# Reading a Nanobody Interface on a Lysine-Rich Target, Edit by Edit

The most distinctive feature of this site is a lysine on an exposed loop of the target, with a second lysine directly after it. Together they put a dense patch of positive charge beside a β-strand that offers both backbone and side chains to a partner. The target is a lipoprotein SmpA/OmlA domain-containing protein from Cytophagales, and the sequence shown may be only one domain of it. The binder is a nanobody, a single antibody domain that reaches its target through three loops, CDR1, CDR2 and CDR3.

Every structure and every outcome here was computed, not measured, and no experiment has confirmed any of them.

Target: MRFISKISFCLLLLASSCTPPSSIGGLDLEIWRGDRGACKGQRAALEENLVSVKPGLLGKSSNEIGRLFGAPDIQQLGKRNLKTYIYFLESGPHCTDKKLVSQSKKAVFRFNAVSLLTEINIQQAMPE

Starting nanobody: QVQLVESGGGLVQAGDSLRLSCAASGRDVSDLPMAWFRQAPGKEREFVAAIGWGGGSTYYADSVRGRFTISKDNAKNTVNLRMNSLKSEDTAIYYCAADRYFLGEVTPKEDDYDYWGQGTQVTVSS

The predicted pose of the binder on its target:
Amino acid sequence: MRFISKISFCLLLLASSCTPPSSIGGLDLEIWRGDRGACKGQRAALEENLVSVKPGLLGKSSNEIGRLFGAPDIQQLGKRNLKTYIYFLESGPHCTDKKLVSQSKKAVFRFNAVSLLTEINIQQAMPE
Amino acid sequence: QVQLVESGGGLVQAGDSLRLSCAASGRDVSDLPMAWFRQAPGKEREFVAAIGWGGGSTYYADSVRGRFTISKDNAKNTVNLRMNSLKSEDTAIYYCAADRYFLGEVTPKEDDYDYWGQGTQVTVSS
């Protein structure tokens, strides 16, 4: 009985996928998560892969996006107080001082009122 | 706008444990890198512990490592500091802080945090 309970508990934990995946499609998520702010210059090479996997990301929760891509470089509330995650794709002044406004290319993930991803835009301007 | 309110301070004896809580409003604590700082009389405010976005990464000042534990409670929207084996040198006002802009690792730098609570006094008597 105790042995069976331990096995069931372990199987439930494994089924919940506690570790973050190493990739999604052709996008190397380990490199992505390791290059915060794109300040090691590695995320720029992943842009094409991000565009490729983008349709499969829409509708995921902000928690699932965070599990995949790691903490956003900047998190802010946009218009209507909707959550926005920003991941830089290129290095810039934000790598020296994170509070400087940076026009470096970035991926902007926008979520709806129930925290589901509706939009990913690649842009240089900070999102409104 | 984020508001932070600390609680749980008080007078305890050396060797005791104490749990501080920081209630956040305006944002989910899961979305904010947060930290505890402290300031003893006549000294500069110093870093104690930090917890990153999502609650996975934690950092501690050497003086508290192994004795203090920082954690998030998403259901209550709080960040907690459990302080074990308290010493007289832990006597200070403890401040909760949050970083509106997250970029990379949580840091021990006071200037990186945009929101601050009012502080809660912890006094450890011998």

Residues are numbered sequentially along each chain, not by an antibody scheme. The lysine pair is K98 and K99 of the target, and the strand runs through D73, I74, Q75, Q76 and L77. In the starting model, the binder's D99, D112 and D114 (CDR3) lay near the lysines, L103 (CDR3) sat against D73, H94 and K98, and W53 (CDR2) covered G66, A71, P72 and Y85. D31 (CDR1) paired with the target's K83. This design was the first running best.

## L103N + E105Q

Both edits fell in CDR3. L103 nestled against the target's D73, H94 and K98, while E105 only grazed R36. The edits swapped a greasy side chain for a polar amide and an acid for its neutral counterpart.

Predicted binding by the L103N + E105Q variant trailed that of the running best by a wide margin. The model found no reliable placement for either new residue. A likely reason is that polar asparagine was a poor substitute for leucine in a partly nonpolar contact, though the two edits were not separated.

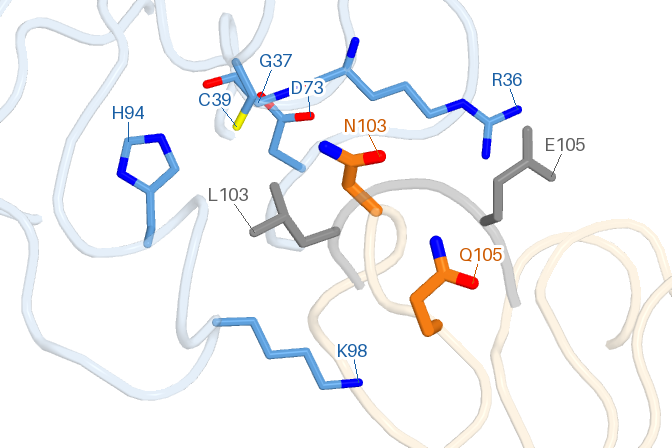
Close-up of L103N and E105Q near target residues R36, D73, H94 and K98, with the old side chains gray, the new ones orange and the target's residues blue. Throughout, dashed lines are the polar contacts of just the one model drawn; some don't hold up in repeat predictions, and the text doesn't count them.

## F102L + Y113F

F102, in CDR3, rested on the target's A71. Y113, near the end of the same loop, made slight contact with K99. One edit replaced an aromatic ring with a branched aliphatic chain, and the other removed a hydroxyl.

F102L + Y113F — predicted call: far worse. Neither new side chain settled into a dependable position, so the contacts could not show why, or which edit mattered more.

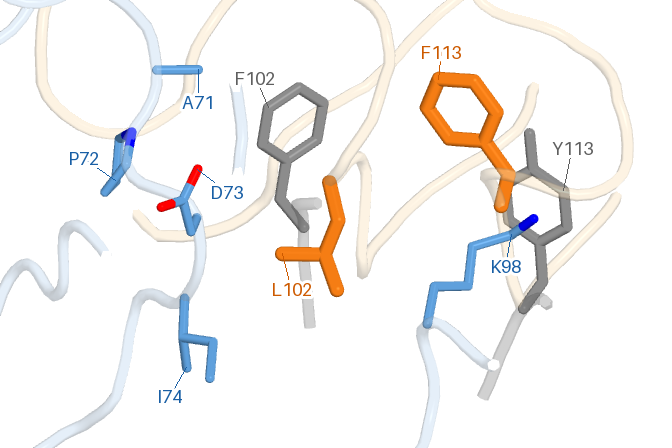
Close-up of F102L and Y113F near target residues A71, P72, D73, I74 and K98.

## R100E + F102N

R100, in CDR3, skimmed the target's Q75, and F102 still lay on A71. The edits turned a positive residue negative and an aromatic one into a small polar amide.

The predicted affinity of the R100E + F102N variant, set against the running best, came out ahead. Both edits were carried forward. E100 used its backbone to hydrogen-bond with Q75. N102 touched A71 and D73, and its side chain hydrogen-bonded to Q75 and to the backbone of P72, while its own backbone bonded to R36 and D73. Asparagine's capacity for hydrogen bonds probably suited this polar stretch of strand, but the shared trial left each edit's contribution open.

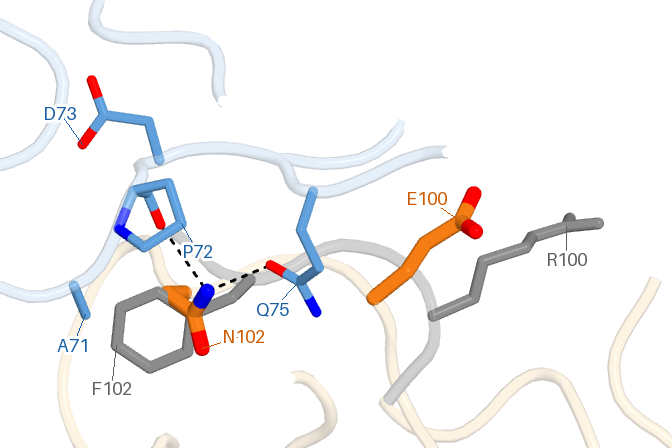
Close-up of R100E and F102N near target residues A71, P72, D73 and Q75.

## D31K

D31, in CDR1, was by now in contact with the target's K83 and Y85. It formed a salt bridge with K83, a hydrogen bond with Y85 and a backbone hydrogen bond to Q75. The edit reversed its charge.

D31K: a much worse binder, by prediction. No trustworthy pose emerged for K31. The likely problem was like charge, since a lysine here would face the target's own K83.

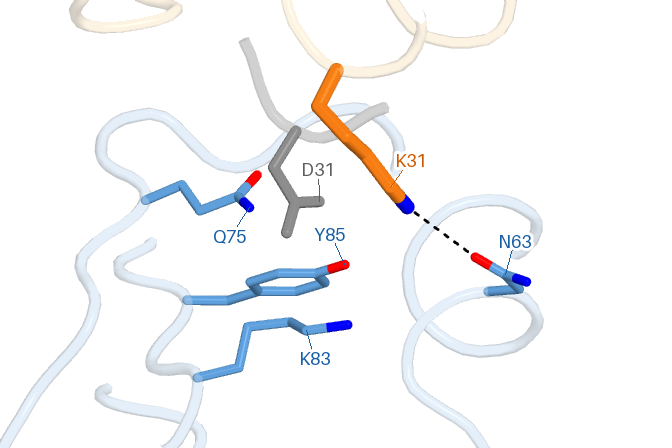
Close-up of D31K near target residues N63, Q75, K83 and Y85.

## G26S

G26, at the start of CDR1, came only marginally near the target's L77. The edit added a small hydroxyl-bearing side chain.

Predicted binding by the G26S variant surpassed that of the running best by a wide margin, and the edit was carried forward. S26 itself held no lasting contact with the target. The changes were in its neighbors: D28 gained a backbone hydrogen bond to Q75 and contact with K83, and L32 settled against Q75. Meanwhile R27 lost L77, and D31 lost its backbone bond to Q75 and its contact with K83. Serine may have shifted the loop indirectly, but these contacts do not explain so large a gain.

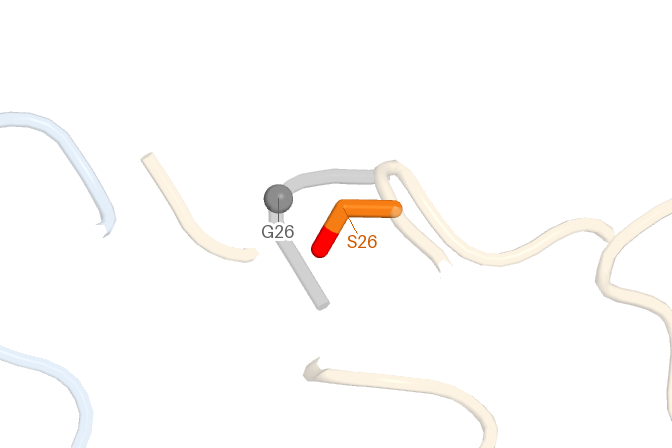
Close-up of G26S, with the old binder laid onto the new pose and no target residue close enough to be drawn.

## D99F

D99, in CDR3, formed salt bridges with both K98 and K99 of the target. The edit replaced its acid with a large, uncharged aromatic ring.

D99F — predicted call: worse. F99 made only faint contact with K99. Y101 picked up contacts with L100 and a backbone bond to K99, but N102 lost its backbone bonds to R36 and D73, and L103 lost H94. The simplest inference is that phenylalanine could not replace the negative charge facing two lysines.

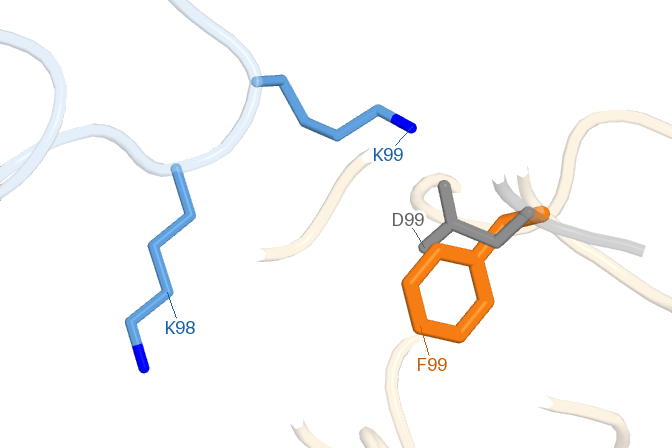
Close-up of D99F near target residues K98 and K99.

## E100R + Y101W

E100 paired backbone to backbone with the target's Q75. Next to it, Y101 lay across I74, K98 and K99. The edits restored the arginine of the starting design and enlarged the neighboring aromatic.

The predicted affinity of the E100R + Y101W variant, set against the running best, came out behind. R100 kept the backbone pairing and W101 kept all three neighbors. Elsewhere, V2 gained L77 and W53 lost Y85. Positive charge at position 100 may have been unwelcome near a lysine-rich surface, but the contacts gave little direct evidence, and the edits were not separated.

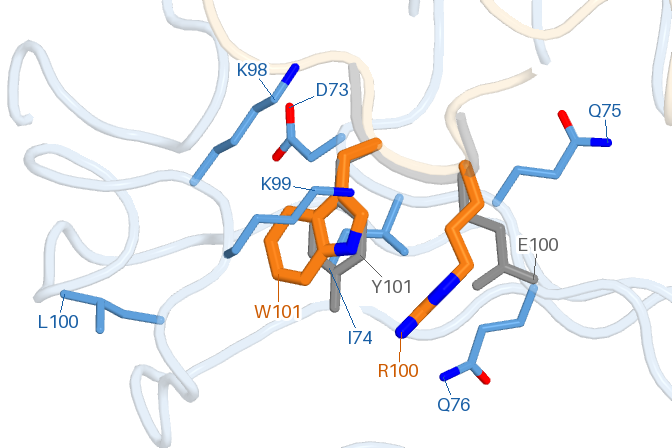
Close-up of E100R and Y101W near target residues I74, Q75, K98, K99 and L100.

## Y101F

Y101 was tried alone, starting from the same contacts with the target's I74, K98 and K99. This edit removed only the hydroxyl and kept the ring.

Y101F: a worse binder, by prediction. F101 touched the same three residues, so the listed contacts did not explain the loss. The missing hydroxyl was the only chemical difference, and it may have mattered in a way the contacts did not capture.

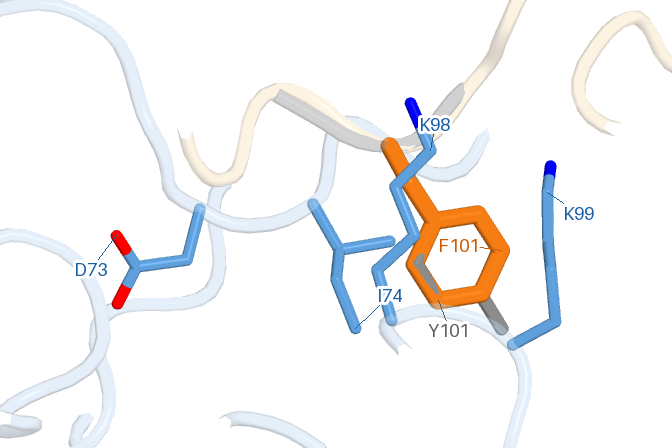
Close-up of Y101F near target residues D73, I74, K98 and K99.

## Y101W + N102F

Y101 again covered I74, K98 and K99. N102 hydrogen-bonded to the target's R36 through both side chain and backbone, and paired backbone to backbone with D73. The edits placed two bulky aromatics side by side.

Predicted binding by the Y101W + N102F variant trailed far behind that of the running best. W101 reached I74, K99 and M126 and made a backbone bond to K98. F102 leaned on P72, I74 and Q75 and kept the D73 pairing, but both bonds to R36 were gone. Phenylalanine's side chain cannot hydrogen-bond as asparagine's does, which probably contributed, although tryptophan may have added to the loss.

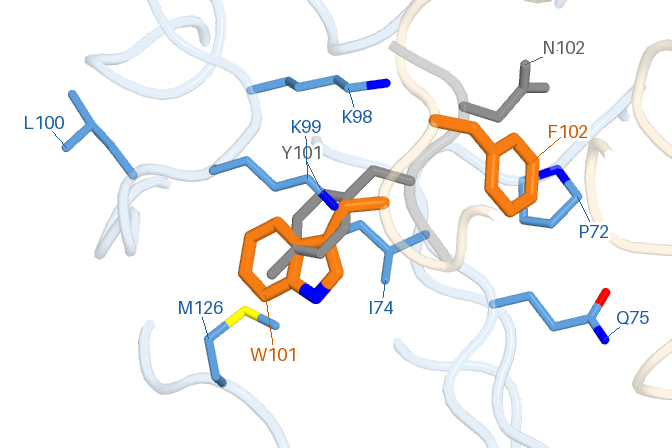
Close-up of Y101W and N102F near target residues P72, I74, Q75, K98, K99 and M126.

## D112S

D112, late in CDR3, lay against the target's K98 and made a backbone hydrogen bond to K99. The edit kept a small polar side chain but removed the charge.

D112S — predicted call: worse. S112 hydrogen-bonded to K98 and kept the backbone bond to K99. A neutral hydroxyl was probably a weaker partner for lysine than a negatively charged acid.

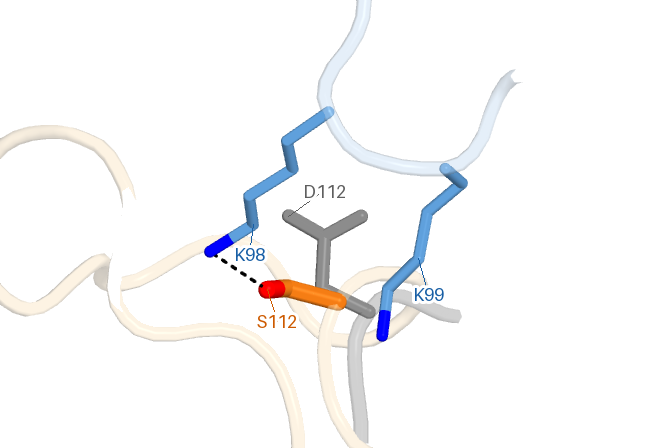
Close-up of D112S near target residues K98 and K99.

## D112G

The same aspartate, with the same contacts to K98 and K99, was next cut back to glycine, which has no side chain beyond a hydrogen.

The predicted affinity of the D112G variant, set against the running best, came out far behind. The backbone bond to K99 survived, but contact with K98 vanished, and W53 lost Y85. Removing both the charge and the bulk of the side chain beside K98 is the likeliest cause.

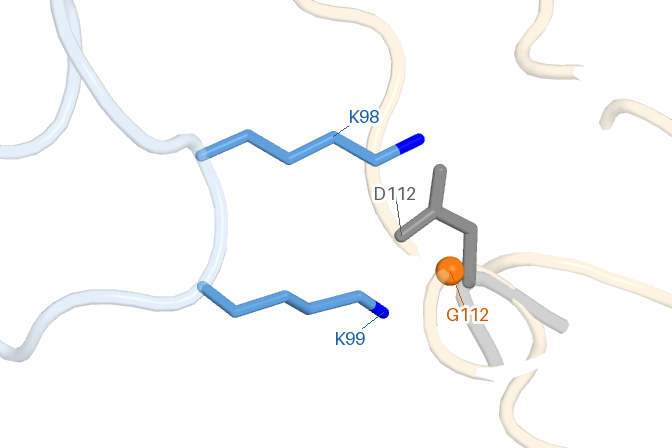
Close-up of D112G near target residues K98 and K99.

## L103R + D112M

L103 still sat against the target's D73, H94 and K98, and D112 still served K98 and K99. The edits put a positive charge at one position and removed a negative charge from the other.

L103R + D112M: a far worse binder, by prediction. The side chain of R103 bonded to the backbone of K98 and lay against that residue, but lost D73 and H94. M112 kept both of the old contacts, and Y101 lost K99. Together the edits made the binder more positive beside a positive patch, a plausible reason for the drop, though neither was tested alone.

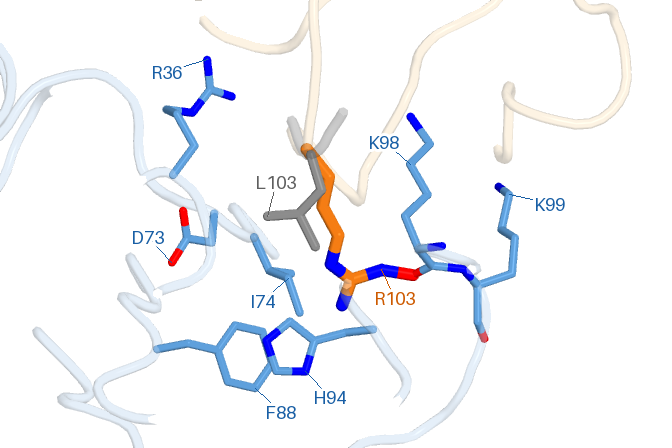
Close-up of L103R near target residues R36, D73, F88, H94, K98 and K99.

## N102K + L103M

N102 held its bonds to the target's R36 and D73, and L103 its contacts with D73, H94 and K98. The edits brought in a long, positive side chain and a flexible nonpolar one.

Predicted binding by the N102K + L103M variant fell well short of that of the running best. Neither residue found a dependable position. A lysine close to R36 would set like charges against each other, which may account for the failure, but methionine's share remained unknown.

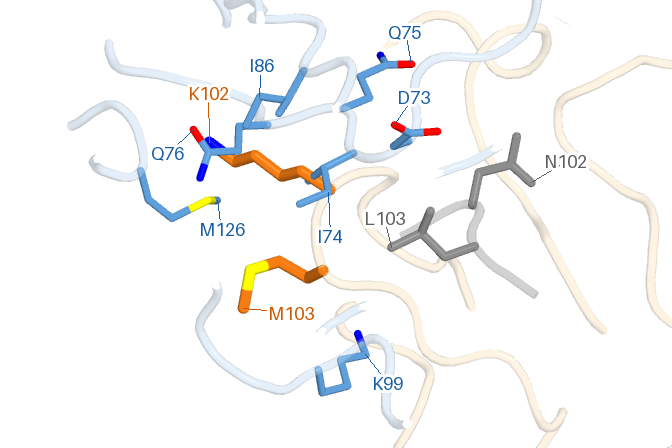
Close-up of N102K and L103M, with the variant laid onto the earlier design's pose, near target residues D73, I74, Q75 and K99.

## D28S + N102T

D28, in CDR1, formed a salt bridge with the target's K83 and a backbone bond to Q75. N102 kept its bonds to R36 and D73. Both edits introduced small hydroxyl-bearing residues.

D28S + N102T — predicted call: far worse. S28 had no lasting contact with the target. The side chain of T102 bonded to the backbones of P72 and D73, and its backbone pairing with D73 persisted, but R36 was lost. L103 gained a backbone pairing with D73. The missing charge opposite K83 and the lost bonds to R36 both fit the result, and the trial could not rank them.

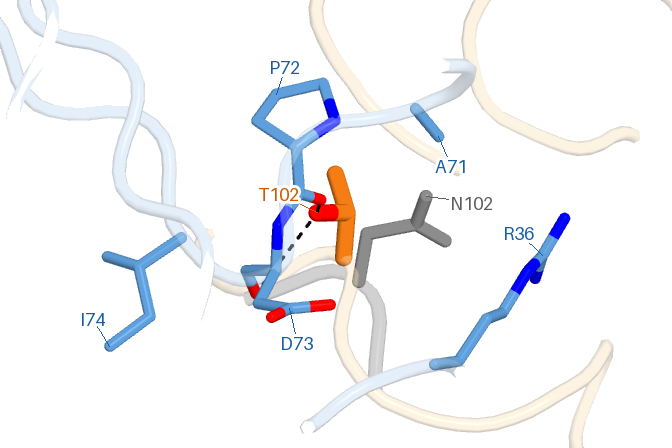
Close-up of N102T near target residues R36, A71, P72, D73 and I74.

## D31M + L103I

Since the G26S edit, D31 had merely brushed the target's Q75. L103 remained against D73, H94 and K98. The edits replaced an acid with a nonpolar chain and leucine with its equally sized isomer.

The predicted affinity of the D31M + L103I variant, set against the running best, came out ahead, and both edits were carried forward. M31 touched Q75 as lightly as D31 had. I103 kept its three neighbors and added G37 and F88. The broader nonpolar contact may have helped, but the trial did not isolate it from D31M.

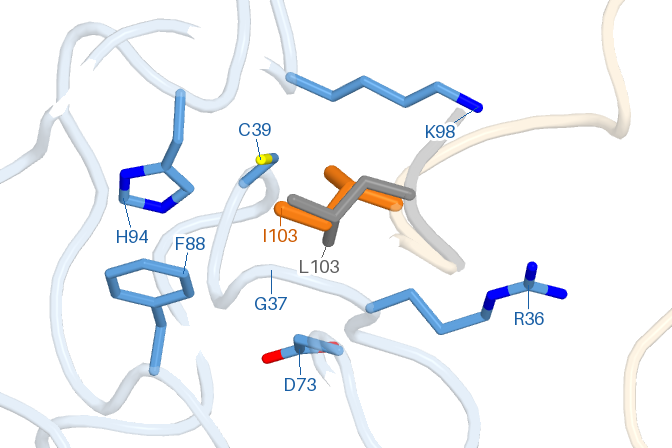
Close-up of L103I near target residues G37, D73, F88, H94 and K98.

## E100Q

E100 paired backbone to backbone with the target's Q75, lay against that residue and hydrogen-bonded through its side chain to the backbone of L77. The edit kept nearly the same size but removed the charge.

E100Q: a worse binder, by prediction. Q100 retained only the backbone pairing with Q75. Glutamate's charge probably made it the better hydrogen-bonding partner here.

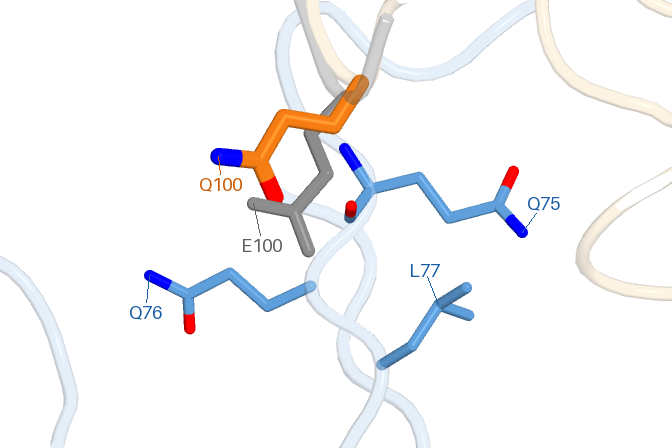
Close-up of E100Q near target residues Q75, Q76 and L77.

## The design that came out on top

The overall best was the D31M + L103I variant, which also carried R100E, F102N and G26S. Its predicted binding was far better than that of the starting design, with a confidently modelled interface.

Final nanobody: QVQLVESGGGLVQAGDSLRLSCAASSRDVSMLPMAWFRQAPGKEREFVAAIGWGGGSTYYADSVRGRFTISKDNAKNTVNLRMNSLKSEDTAIYYCAADEYNIGEVTPKEDDYDYWGQGTQVTVSS

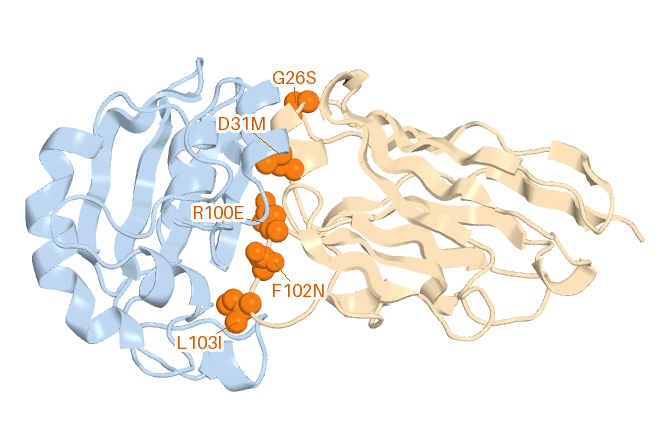
The whole final complex, with the target pale blue, the binder pale orange and the side chains that differ from the start shown as orange spheres.

## What this target wants from a binder

The predictions favor acids facing the target's lysines. D99 and D112 served K98 and K99, and every replacement tried at either position was predicted to be worse. D114 also paired with K99 but was never varied. In CDR1, D28 met K83, though its only edit was paired with another. Lysine at position 31 fared badly, whereas methionine there was tolerated in a winning pair.

Along the strand, the predictions favor glutamate at position 100 over glutamine, and probably over arginine. They favor asparagine at 102, where it bonded to R36, P72 and D73. Leucine, phenylalanine, lysine and threonine all appeared there in losing variants, but always with a second edit. Tyrosine at 101 was preferred to phenylalanine, and tryptophan never appeared in a winner.

Position 103 appears to want a compact nonpolar side chain against D73, H94 and K98. Isoleucine is the leading choice, while polar or positive replacements lost in paired trials. W53 covered G66, A71, P72 and Y85 throughout and was never tested, so keeping it is prudent rather than proven. Serine at 26 was strongly favored without touching the target, a reminder that loop positions outside the contact can matter.

Above all, the predictions advise against adding positive charge near K83, K98 and K99, and against giving up an acid there for a neutral side chain, even one that keeps some of the same contacts.